Interviewer: The target is acyl carrier protein from Actinomycetes: MWDAQFEDILRGFLPFIEPDEELGADASLRDLGLDSLGTVELLALLEGTYGVRFVDDALTMETFATPATLWKTLTQMT

The starting nanobody, numbered sequentially, is: QVQLQESGGGLVQAGGSLRLSCAASGTIFDLHISGWYRQAPGKERELVAGIVGETFPGYADSVKGRFTISRDNAKNTVYLQMNSLKPEDTAVYYCAVWLGSDDDDRFLEAYWGQGTQVTVSS

All structures and binding outcomes here come from computational prediction, not measurement.

What does Phe107Arg do in the nanobody's CDR3?

Designer: Predicted binding is about the same, so the starting design remains the template, our best so far. Phe107 has no consistent target contact, and arginine only grazes the target's Leu45, Gly48 and Thr49.

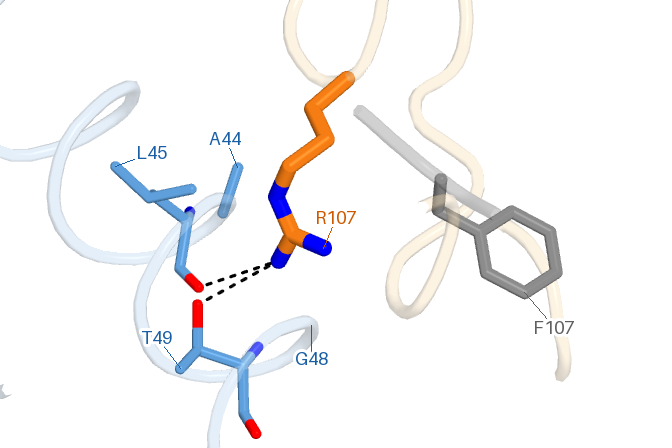
Phe107Arg near target Leu45, Gly48 and Thr49, with the old binder overlaid on the new pose, the old side chain gray, the new one orange and target residues blue. Only one of the repeated predictions is pictured each time, with dashes for its possible hydrogen bonds; the description keeps to bonds found in a majority of the models.

Interviewer: What about Asp30Arg, in CDR1?

Designer: This variant is expected to be a weaker binder. Asp30 forms a salt bridge with Arg53 in a target loop, whereas arginine finds no lasting partner. Losing that charge pair probably outweighs a new hydrogen bond from binder His32 to the backbone of target Phe54.

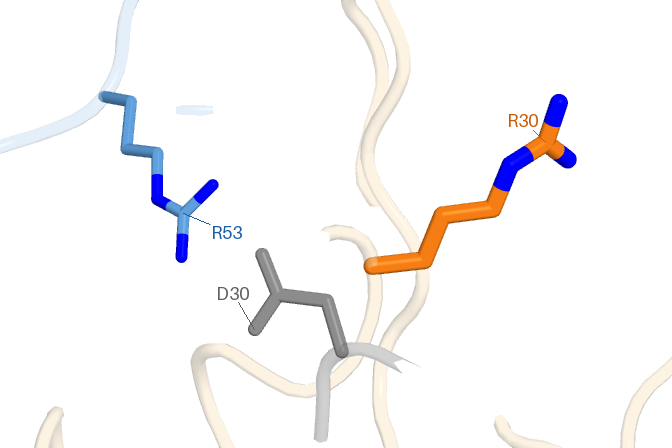
Asp30Arg with target Arg53.

Interviewer: And Gly58Ile, in CDR2?

Designer: A much weaker binder is expected. Gly58 lightly touches the target's helical Ser36, Leu37 and Val40, and with isoleucine the complex cannot be modelled reliably. There may be no room for a branched side chain so near the helix.

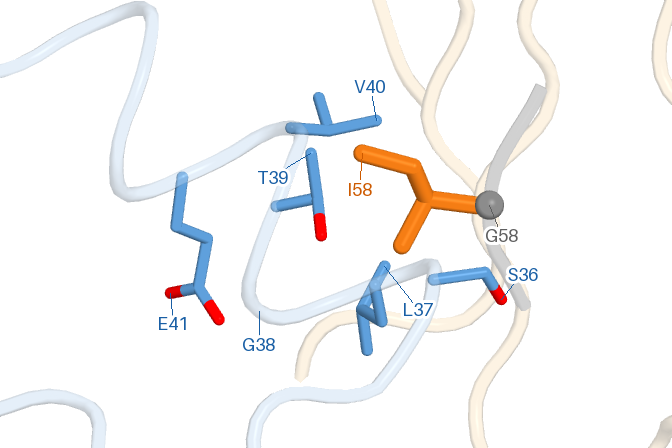
Gly58Ile overlaid on the earlier pose, beside target Ser36, Leu37 and Val40.

Interviewer: How does Ile33His + Asp105Tyr fare?

Designer: It is expected to be a stronger binder and becomes the template. In CDR1, His33 keeps isoleucine's packing against target Ala44 and adds a hydrogen bond to target Glu47. In CDR3, where Asp105 had no regular partner, tyrosine lies against the target's Gln5, Ile9 and Thr49. Both plausibly help, but they arrive together and the pose shifts, so neither can take the credit alone.

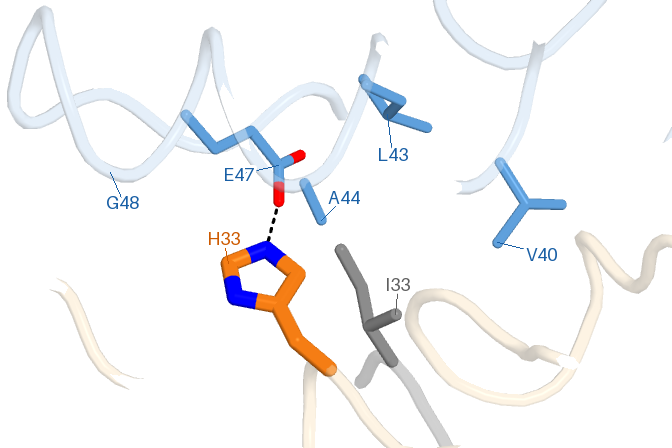
Ile33His with target Leu43, Ala44 and Glu47.

Interviewer: What happens with Tyr59Ser, in CDR2?

Designer: The prediction is a weaker binder. Serine keeps the backbone hydrogen bond to target Ser36, so that bond doesn't explain it. The pose moves, and although other contacts form, binder Phe56 leaves target Val40 and binder Tyr105 leaves target Thr49. The aromatic ring may help hold the binding orientation.

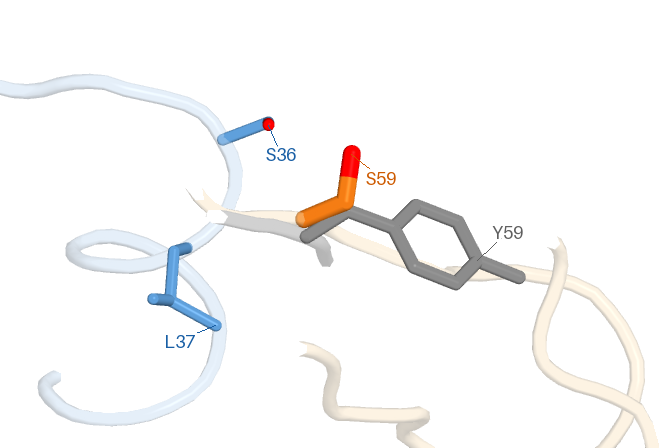
Tyr59Ser with target Ser36 and Leu37.

Interviewer: And Ile51Trp + Trp98Phe together?

Designer: That variant is expected to be a far weaker binder. In the template, CDR2's Ile51 brushes target Val40 and CDR3's Trp98 rests on target Ala44, but the variant has no dependable pose. Added bulk at 51 or the smaller ring at 98 could be responsible.

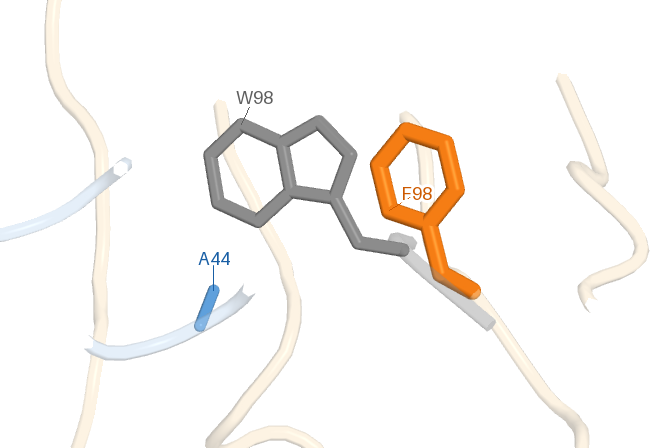
Trp98Phe overlaid on the earlier pose, beside target Ala44.

Interviewer: What about Ile51Arg alone?

Designer: We expect a much weaker binder. Arginine skims target Val40 just as isoleucine does, yet the pose shifts, breaking the packing of binder Phe56 on target Val40 and binder Tyr105 on target Thr49. Ile51 may mainly support CDR2's shape, a role poorly suited to a long, charged side chain.

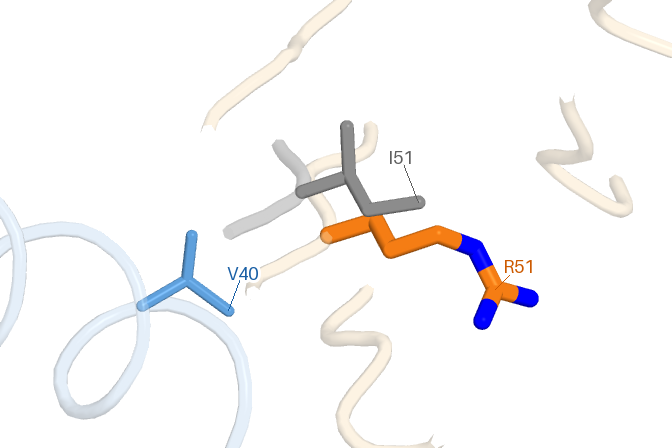
Ile51Arg with target Val40.

Interviewer: How does Asp30Arg behave on the current template?

Designer: Here it is expected to be a far weaker binder. The salt bridge with target Arg53 gives way to two neighbouring positive charges, and the shifted pose also brings binder Glu54 near target Asp56, another like-charged pair. Both tests suggest that position 30 should complement the target's arginine.

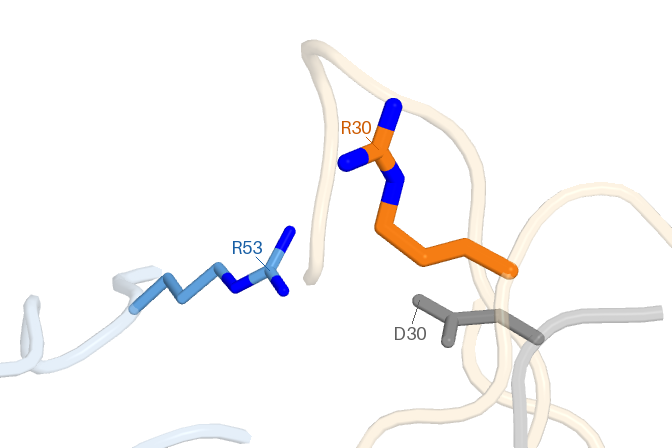
Asp30Arg on the current template, with target Arg53.

Interviewer: What comes of Tyr105Ile + Phe107Leu?

Designer: A weaker binder is expected. Tyrosine's packing against target Gln5, Ile9 and Thr49 gives way to a hydrogen bond between the backbones of Ile105 and Thr49. Leu107 loses phenylalanine's faint contact with target Leu45. Two aromatic rings go at once, so their effects can't be separated.

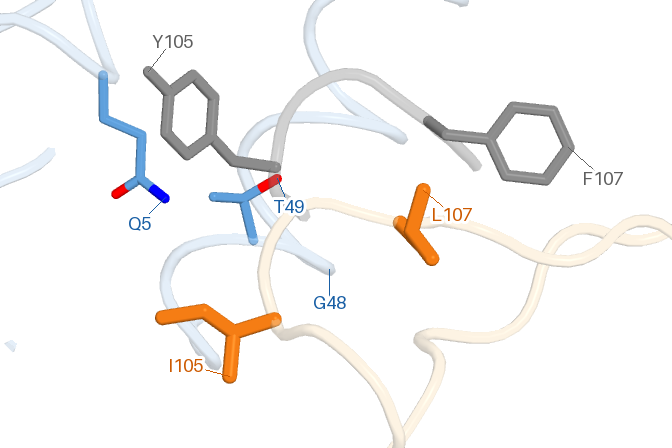
Tyr105Ile + Phe107Leu near target Gln5, Gly48 and Thr49, with the old binder overlaid on the new pose.

Interviewer: And Phe107Arg on this template?

Designer: This time it is expected to be a stronger binder, and it becomes the template. Both side chains merely graze target Leu45, so the benefit seems indirect. Binder Thr55 gains a hydrogen bond to target Asp56, binder Trp98 meets target Glu41, and binder Arg106 meets target Asp8. Binder Asp61 also stops crowding the like-charged target Asp35. A replacement that was neutral earlier can matter once its surroundings change.

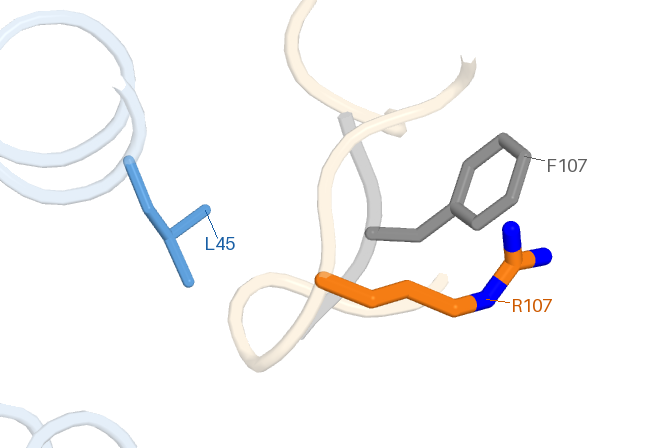
Phe107Arg with target Leu45.

Interviewer: What does Gly100Val do in CDR3?

Designer: The model points to a stronger binder, and this variant is the new template. Glycine makes no consistent contact, while valine settles against the target's Leu45 and Gly48. A compact hydrophobic side chain suits that stretch of helix, probably because Gly48, lacking a side chain, leaves space to fill.

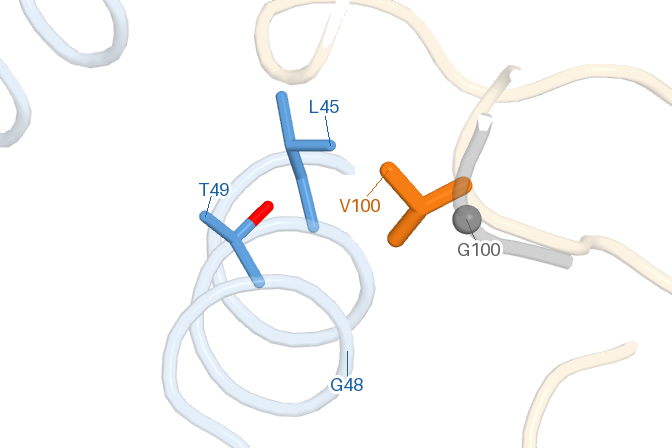
Gly100Val with target Leu45, Gly48 and Thr49.

Interviewer: And Tyr105Val?

Designer: Expected binding hardly changes, and the template stays. Tyr105 now packs against target Gln5, Asp8, Ile9 and Thr49, hydrogen-bonding to Asp8 and, through its backbone, to Thr49. Valine keeps none of this. The contacts don't explain the tolerance, but it shows that a well-connected residue can be dispensable.

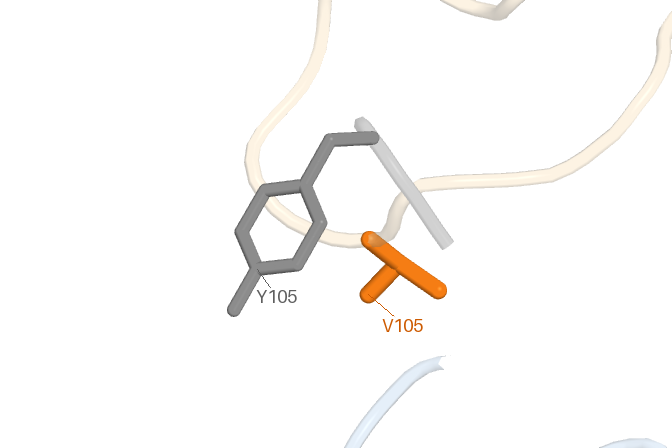
Tyr105Val, with the old binder overlaid on the new pose and no target residue close enough to draw.

Interviewer: How about Phe56Val + Arg106His?

Designer: That pair is expected to make a weaker binder. CDR2's Phe56 spans the target's Thr39, Val40, Leu43, Leu59 and Phe64, while valine reaches only the leucines. In CDR3, histidine trades Arg106's contact with target Asp8 for Gln5 and Thr49, and binder Tyr105 loses its hold on Gln5 and Asp8. Poorer coverage of the hydrophobic patch is a plausible cause, though neither replacement is isolated.

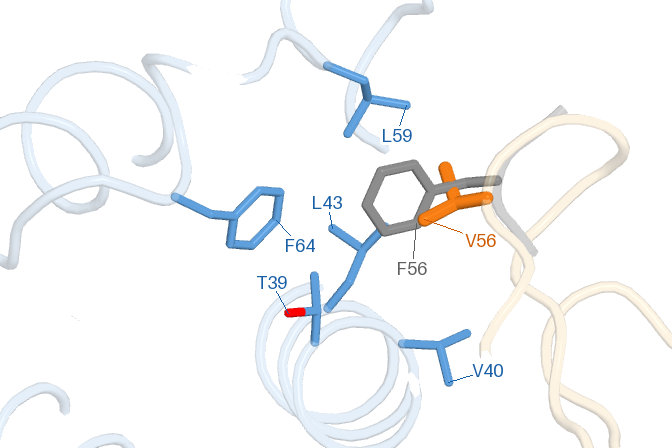
Phe56Val with target Thr39, Val40, Leu43, Leu59 and Phe64.

Interviewer: What about Val52Trp, in CDR2?

Designer: It is expected to be a much weaker binder. Valine nestles against the target's Val40, Leu43 and Ala44, but tryptophan yields no trustworthy pose. Its double ring is probably too large for this spot on the helix.

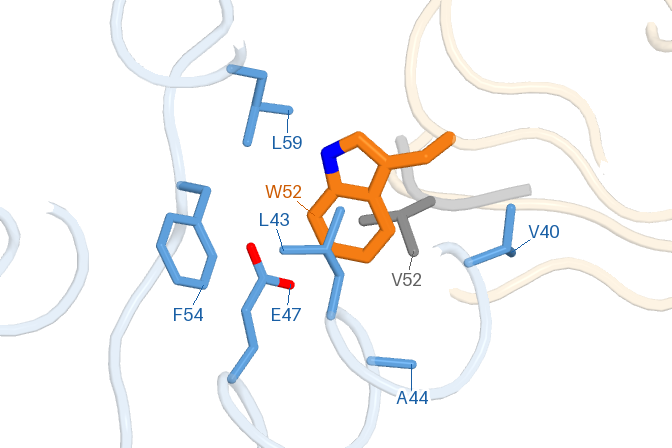
Val52Trp with target Val40, Leu43 and Ala44.

Interviewer: And Val52Ala + Thr55Lys?

Designer: A far weaker binder is predicted here too. Alanine only brushes the hydrophobic surface that valine packs against. Lysine loses Thr55's hydrogen bond to target Asp56 and forms no salt bridge, despite its opposite charge, while binder Glu54 ends up near that aspartate. Either replacement could contribute.

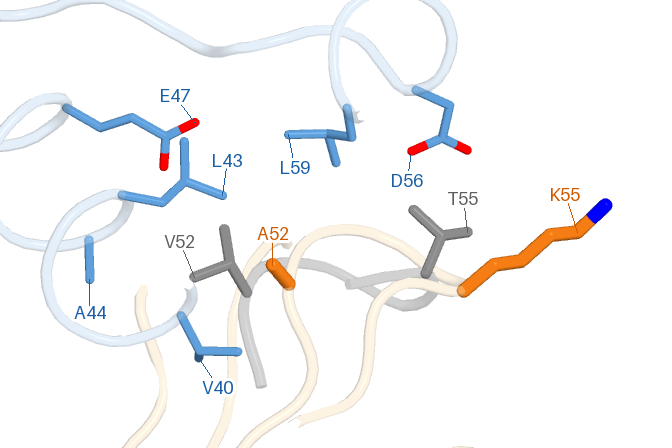
Val52Ala + Thr55Lys with target Val40, Leu43, Asp56 and Leu59.

Interviewer: What happens with Gly50Ser + Phe56Trp, both in CDR2?

Designer: The variant is expected to be a much weaker binder. Gly50 lies just against target Leu37 and Val40, and binder Phe56 already covers its hydrophobic patch. With both enlarged, no reliable pose emerges. Crowding is plausible, but we can't tell at which position.

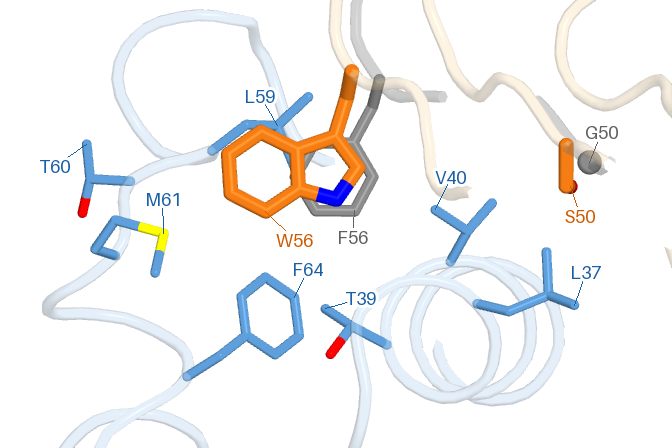
Gly50Ser + Phe56Trp with target Leu37, Val40, Leu59 and Phe64.

Interviewer: And Tyr105Arg?

Designer: It is expected to be a comparable binder, so the template stays. Arginine gives up the target's Gln5, Asp8 and Ile9, but packs against Thr49 and hydrogen-bonds to the backbone of Gly48 and Thr49. Binder Arg106 gains a salt bridge with target Asp8. These might compensate, although the valine result suggests that position 105 is simply permissive here.

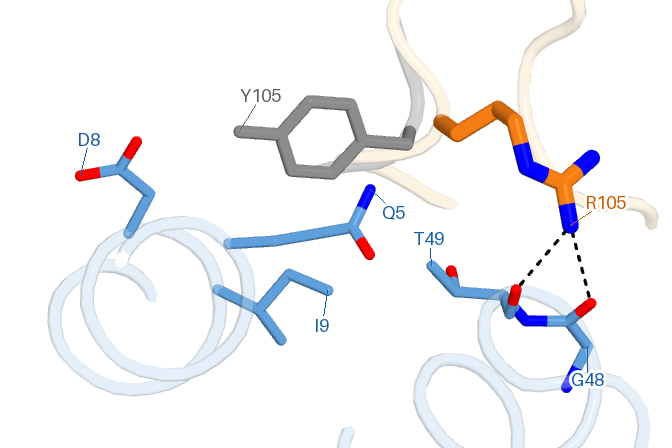
Tyr105Arg with target Asp8, Gly48 and Thr49.

Interviewer: Which design comes out best?

Designer: The template carrying Ile33His + Gly100Val + Asp105Tyr + Phe107Arg. It is expected to be a far stronger binder than the start, and its interface is modelled with confidence.

Its sequence is: QVQLQESGGGLVQAGGSLRLSCAASGTIFDLHHSGWYRQAPGKERELVAGIVGETFPGYADSVKGRFTISRDNAKNTVYLQMNSLKPEDTAVYYCAVWLVSDDDYRRLEAYWGQGTQVTVSS

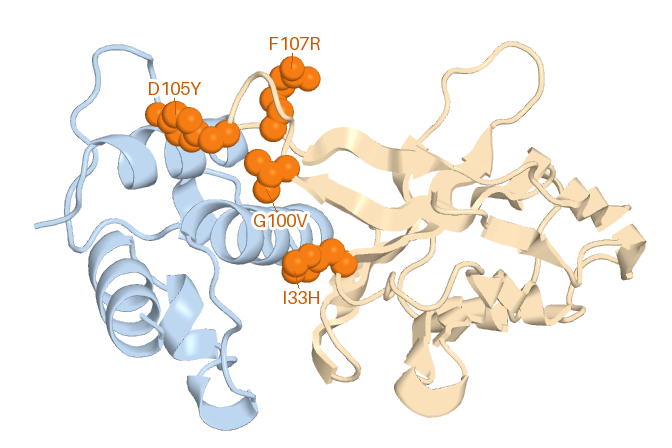
The final complex, with the target pale blue, the binder pale orange and side chains that differ from the start as orange spheres.

Interviewer: What does this target want from a binder?

Designer: The predictions favor closely fitted hydrophobic side chains along the target helix from Leu37 to Gly48. On the binder, that means valine at 52, phenylalanine at 56 reaching toward target Leu59 and Phe64, and valine at 100 against target Leu45 and Gly48. Binder Leu47, Trp98 and Leu108 complete the packing.

Around that core, they favor matched polar partners: binder Asp30 for target Arg53, binder His32 and His33 for target Glu47, and binder Thr55 for target Asp56. The binder's Ile51 and Tyr59 seem worth keeping to hold the pose. Arginine at 107 helps in the right context, while 105 accepts tyrosine, valine or arginine in the final design.

They disfavor a positive charge at binder position 30, arginine at 51, and bulky side chains at 52 or 58. Shrinking 52, resizing 56 or enlarging Gly50 also looks risky, though that evidence comes only from paired replacements.